The target was a DUF192 domain-containing protein from Bacteriovoracales, with this sequence: MKLKKQSGELIAEKIKIADSFFARLIGLMFKGPLVEFDSLLIKKCNSIHTFFMKYPIDVVFMNKNFKVVRVYRNIKPWRMTRIVFGATQVIEFEAGKLKGDLKVGEELELCIN

The starting design was a minibinder of 63 residues: NDAYFELSPKQLVIAAGRMIIAIRRQMRKSGGKPSPEAQFVLDALIDLHKKAKEAYKRELANQ

Structure prediction before any mutation:
């Protein structure tokens, strides 16, 4: 599963989805960087925390249609965001792995392989 | 407001407490024994909650 800009520029190549209660709760806590996946998409989420994280992350909050609502880069462990109004999901990357200049208001496309 | 922030002891008490309650509620609904990963997370949150309460008490004593 891939996430792309309208231009075709690749944002995420292999996305892991967190949609169950515990998958959404655990996220990336206590884990090293993902090996098989380059990102984690957390469904039904408008705020994140980095408790028990081992590394900093880049995050993109989006609405249900994958329109970018907020971008935070290099969130250190042991932090929390405020509620991001308009967001219904968030995609997380190891810090530095979110490539390019992603802007608020951009509509991204989720592509099934 | 785009800020992300480091939590105060009081904020940690509230956040960890809410997560513990949510996990315990989910465990009751499932009726089964939690996975080792879920139990590990619960135990870590209980410890965090305890330490945050101690830190909050120290903060109040210094006011």

The site had two parts. One was a hydrophobic surface running from the target's helical residues Phe21, Phe22, Leu25 and Ile26 to its loop residues Phe30, Phe51, Phe52 and Trp78, and the binder's two helices lay across it. The other, around target Tyr72, Ile75 and the stretch from Arg79 to Arg82, held the binder's N-terminal loop through side-chain packing and backbone hydrogen bonds.

All structures and binding outcomes here were computed, and none was measured. Each variant was made from the working design, meaning the best so far, and compared with it.

The first variant carried the swaps M19W and Q26M, and its predicted binding was worse than that of the starting design. In helix 1, binder Met19 had rested against target His49 and Phe51, and binder Gln26 against target Phe21 and Phe22. The variant could not be placed reliably on the target. A rigid indole may have been too bulky for position 19, but the effects of the two swaps could not be separated.

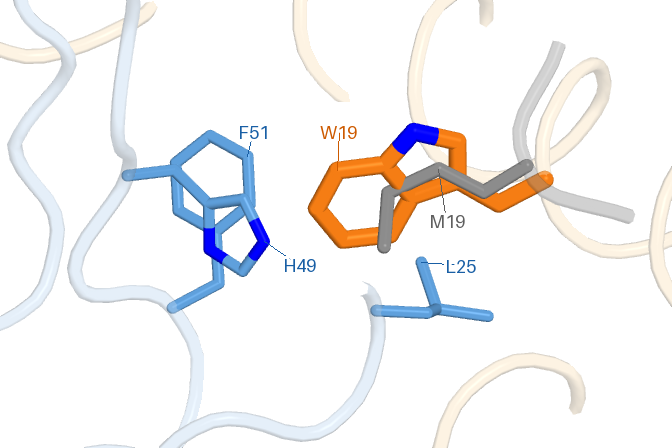
M19W beside target Leu25, His49 and Phe51, with the old side chain in gray, the new one in orange and the target's residues in blue. Only one of the repeated predictions is pictured each time, with dashes for its possible hydrogen bonds; the text follows the consensus of the predictions, so the two can differ.

With A3E in place, the target was predicted to be engaged about as well as by the working design. Ala3, in the binder's loop, had only grazed the target. Glutamate formed a salt bridge with target Arg70, a hydrogen bond to Tyr72 and a backbone hydrogen bond with Arg82. Polar contacts often do little more than repay the cost of shedding water, which may explain why these brought no clear gain. The swap was not kept.

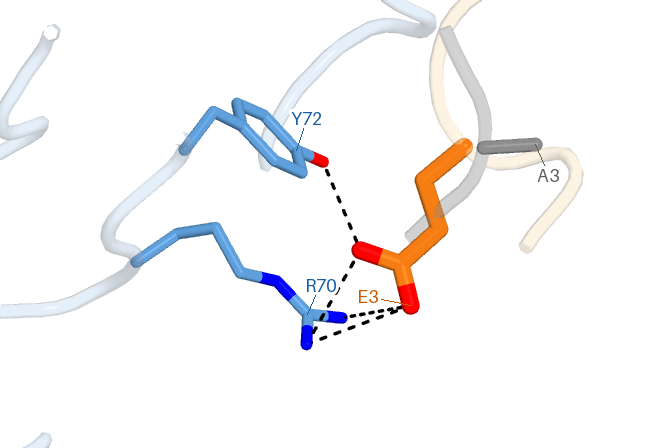
A3E near target Arg70 and Tyr72.

With A3M, Y4V and E6Y, the binder's expected affinity ranked alongside that of the working design. Binder Met3 lay against target Tyr72 and Arg82, and binder Tyr6 reached target Trp78 as well as Arg79. Valine at position 4 still met target Tyr72 and Ile75, but gave up the tyrosine's contacts with Arg79 and Thr81 and its hydrogen bond to the Asn74 backbone. Gains and losses may have cancelled, and the working design stayed unchanged.

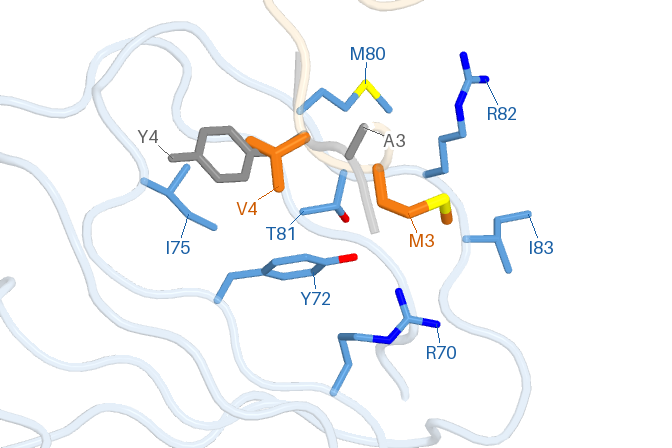
Y4V and A3M among target residues including Tyr72, Ile75, Thr81 and Arg82.

Modelled binding after M19S alone was worse than that of the working design. No dependable bound arrangement emerged, so the new contacts were unknown. Serine is short and polar, and it probably could not replace the nonpolar surface that methionine had offered target His49 and Phe51.

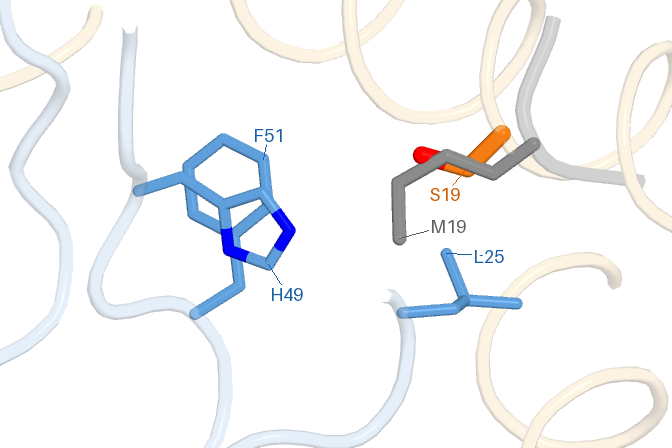
M19S with target Leu25, His49 and Phe51.

With A15P, E37R and A44G in place, the target was engaged less well in the prediction, and the binder's position was uncertain. Binder Ala15 had touched target Phe51, binder Glu37 had met target Ile26, and binder Ala44 had sat against target Phe30 and Phe52. All three positions were helical. Proline lacks a backbone hydrogen-bond donor and glycine favors disorder, so weakened helices were a plausible cause, although the charge reversal at position 37 may also have mattered.

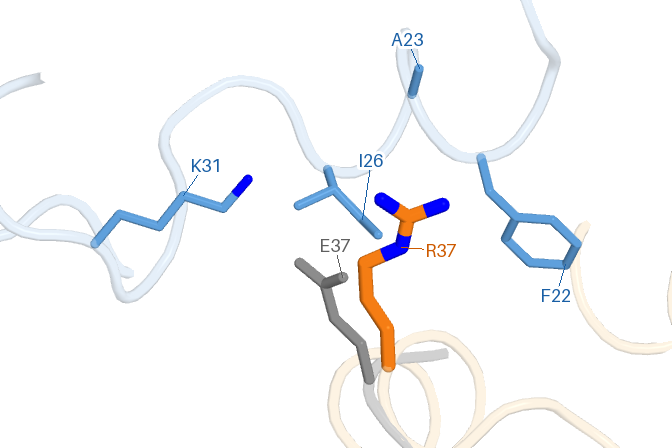
E37R, with the variant laid onto the earlier design's pose, near target Phe22, Ala23, Ile26 and Lys31.

With A44L alone, the binder ranked below the working design in predicted binding. The alanine's methyl group had fitted against the rings of target Phe30 and Phe52, whereas the leucine variant gave no trustworthy complex. Helix 2 probably passed too close to those rings to admit a larger side chain, even a hydrophobic one.

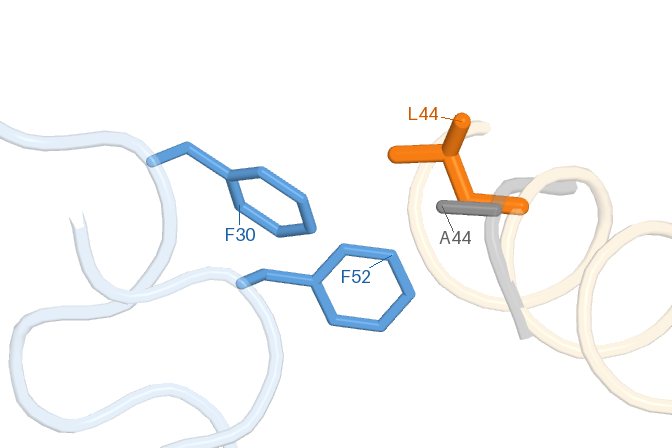
A44L facing target Phe30 and Phe52.

Predicted binding after E6K and L45F was far better than that of the working design. In helix 2, binder Leu45 had contacted target Phe52, while phenylalanine spread across Met29, Phe51 and Phe52. Binder Met19 also shifted its packing from target Phe51 to Leu25. In the loop, lysine lay against target Arg79 just as glutamate had. The contacts pointed to the larger ring filling a hydrophobic hollow, but neither swap was tested alone. Both entered the working design.

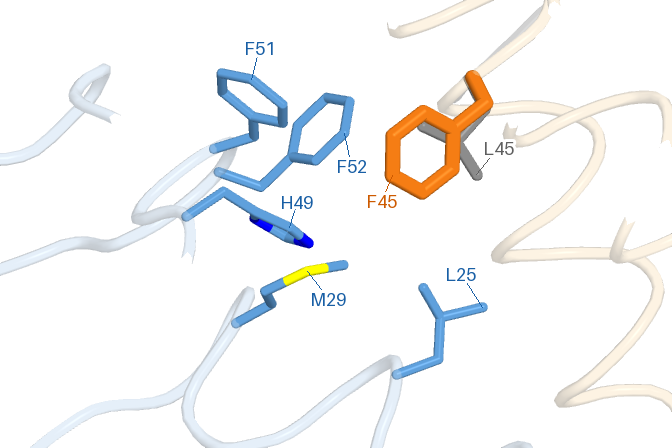
L45F among target Leu25, Met29, His49, Phe51 and Phe52.

With V41P and A44E in place, the target was predicted to be held less well than by the new working design. Binder Pro41 still met target Leu25 and Ile26, and binder Glu44 still met target Phe30 and Phe52. Nearby, binder Glu37 moved from target Ile26 to Phe22, and binder Met19 lost its packing against target Leu25. A proline within a helix and a carboxylate against aromatic rings could each have been costly even with their neighbours preserved.

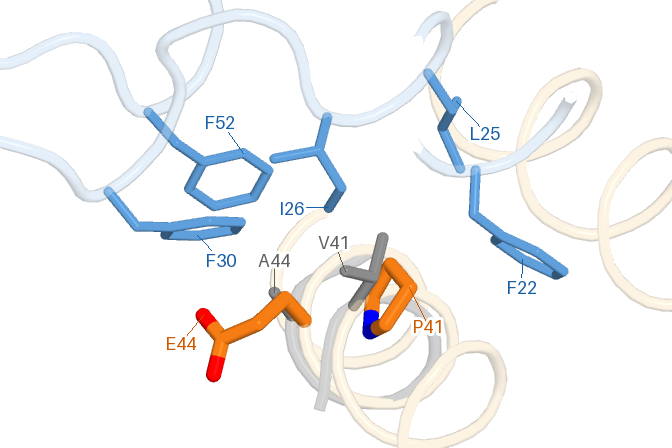
V41P and A44E with target Phe22, Leu25, Ile26, Phe30 and Phe52.

With L7P, the binder ranked above the working design in computed binding. Proline retained the leucine's contacts with target Phe51 and Met80 and added Arg79. Elsewhere, binder Ala15 gained target Met80, and binder Leu48 gained target Phe51. Unlike the earlier prolines, this one sat in a loop, where its restricted backbone may have held the chain in a shape suited to the target. The swap was carried forward.

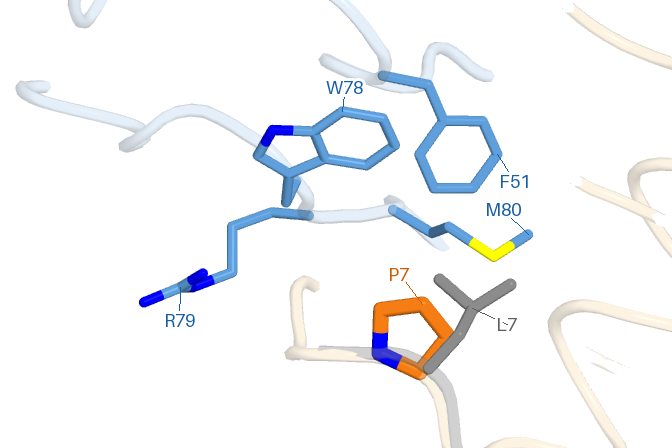
L7P beside target Phe51, Trp78, Arg79 and Met80.

Expected binding after F5I and L12H was worse than that of the working design. Binder Ile5 kept both the packing and the backbone hydrogen bond with target Met80, and binder His12, in helix 1, stayed against target Phe51. However, binder Ala15 parted from target Met80, and binder Phe45 lost a contact it had by then made with target Leu25. Either the loss of the ring at position 5 or the added polarity at position 12 might have unsettled the fit.

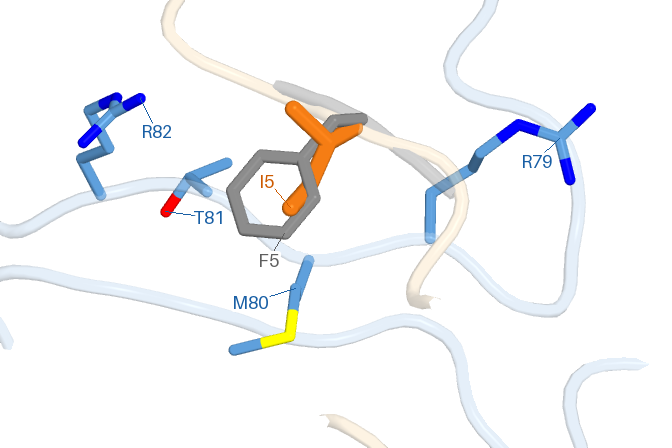
F5I along target Arg79, Met80, Thr81 and Arg82.

With A3L in place, modelled engagement of the target was about level with the working design. Leucine leaned on target Tyr72 as alanine had, though without the backbone hydrogen bond to target Arg82 that alanine made in this working design. Together with the glutamate and methionine variants, this suggested that position 3 was tolerant. Alanine stayed.

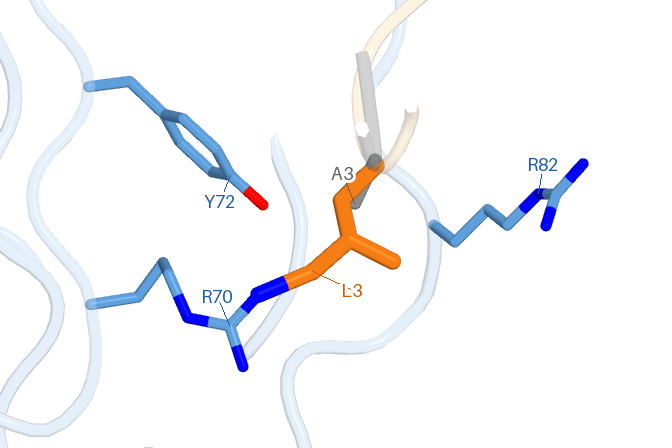
A3L near target Arg70, Tyr72 and Arg82.

With F5I, P7L and F40K, the binder fell far below the working design in predicted affinity. Binder Ile5 kept its backbone hydrogen bond with target Met80 but no longer packed there, and the restored Leu7 did not reach target Arg79. Binder Ala15 lost both target Phe51 and Met80. In helix 2, binder Lys40 still touched target Phe30, but offered a flexible, charged chain in place of a ring. Any of the three swaps could have contributed.

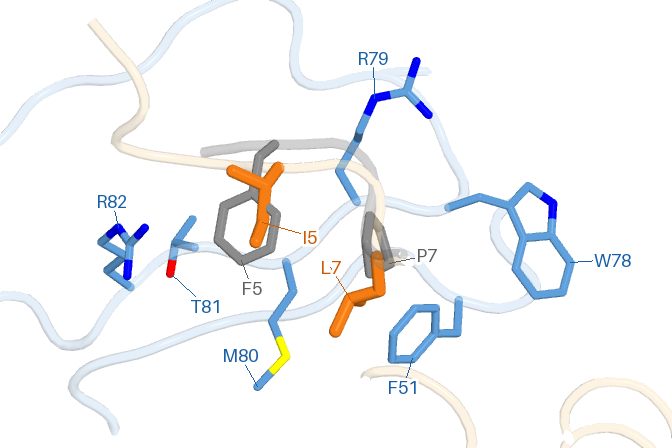
F5I and P7L with target Phe51 and the stretch from Trp78 to Arg82.

Computed binding after F40L and L48S was worse than that of the working design. Binder Leu40 made no lasting contact where phenylalanine had met target Phe30. Binder Leu48 had nestled among target Phe51, Phe52 and Trp78, whereas serine only brushed the latter two. Binder Phe45 also traded target Leu25 and Met29 for Phe51. Both swaps withdrew nonpolar surface from the target's aromatic residues, which was the likely cost.

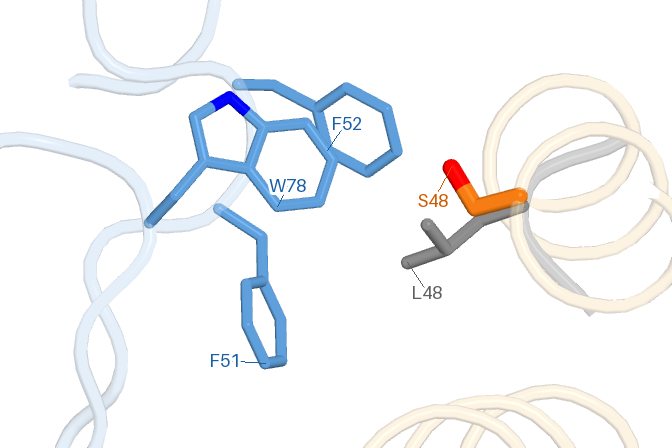
L48S beside target Phe51, Phe52 and Trp78.

With A44I in place, the target was predicted to be engaged less well than by the working design. Isoleucine still contacted target Phe30 and Phe52, but binder Ala15 and Leu48 both lost target Phe51, and binder Pro7 lost target Arg79. The extra bulk may have propped the binder away from the surface, in keeping with the result for leucine at this position.

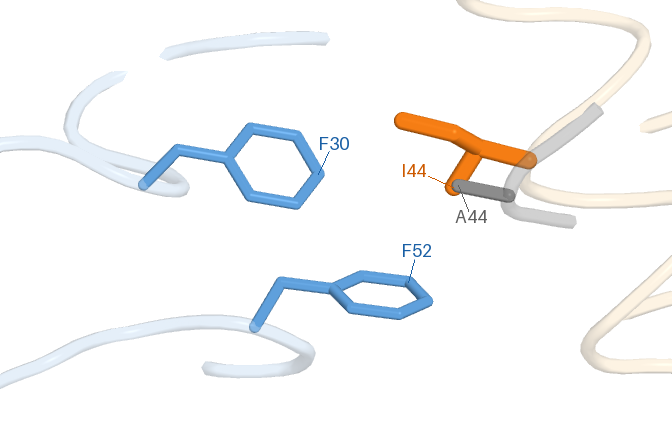
A44I facing target Phe30 and Phe52.

With P7L and F40M, the binder ranked far below the working design in modelled binding. Removing the proline again went with the loss of its contact to target Arg79, and with binder Ala15 leaving target Phe51 and Met80. Binder Met40 remained against target Phe30. The drop was large where the gain from L7P had been more moderate, which hinted that the ring at position 40 mattered too, though no variant changed that position alone.

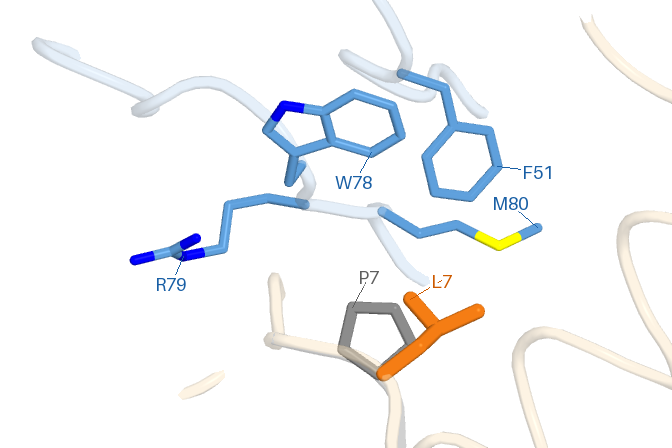
P7L near target Phe51, Trp78, Arg79 and Met80.

Predicted binding after N1S, M19I and S30E was better than that of the working design. The binder's first residue had no stable contact before or after. In helix 1, Ile19 only skimmed target Leu25 and His49, as methionine did by this stage, and binder Glu30 just reached target Phe22. Binder Pro7 lost target Arg79, and binder Phe45 lost target Leu25. The contacts did not explain the improvement, and no single swap could be credited. All three were kept.

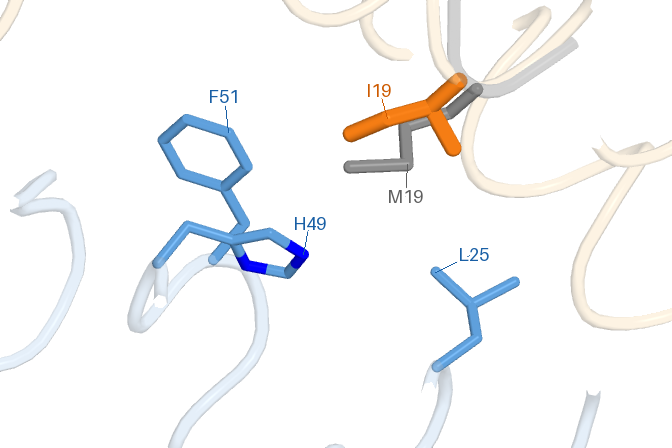
M19I with target Leu25, His49 and Phe51.

That variant was the best overall, carrying N1S, E6K, L7P, M19I, S30E and L45F. It had a confidently modelled interface and was predicted to bind far better than the start. Its sequence was: SDAYFKPSPKQLVIAAGRIIIAIRRQMRKEGGKPSPEAQFVLDAFIDLHKKAKEAYKRELANQ

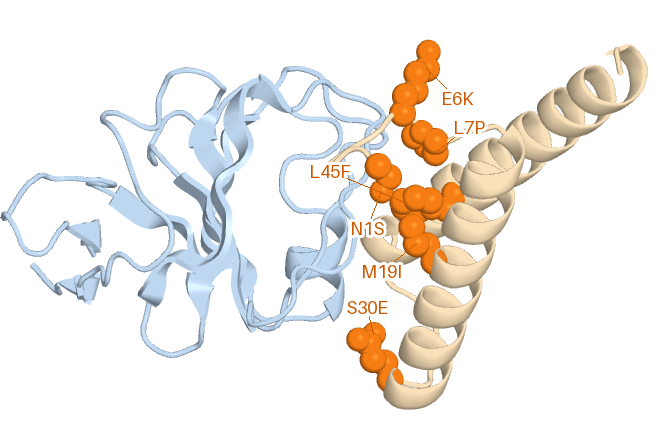
The whole final complex, with the target in pale blue, the binder in pale orange and the side chains that differ from the start as orange spheres.

Taken together, the predictions favored a binder whose helix 2 matched the target's aromatic surface in size as well as hydrophobicity. The best design set phenylalanine at position 45 against target Met29 and Phe52, phenylalanine at 40 against target Phe30, and leucine at 48 among target Phe51, Phe52 and Trp78, although each of these preferences came from combined swaps. Single swaps supported keeping position 44 as small as alanine. Binder Ile23 and Val41 gave nonpolar cover to the target's helix, and position 19 did best with a medium-sized hydrophobic side chain.

In the binder's loop, the predictions favored proline at position 7, alongside a Phe5 whose backbone paired with target Met80, while positions 3, 4 and 6 appeared more forgiving. They argued against bulk at position 44 and serine at 19 and, less directly, against proline or glycine within the helices and polar side chains facing the target's phenylalanines.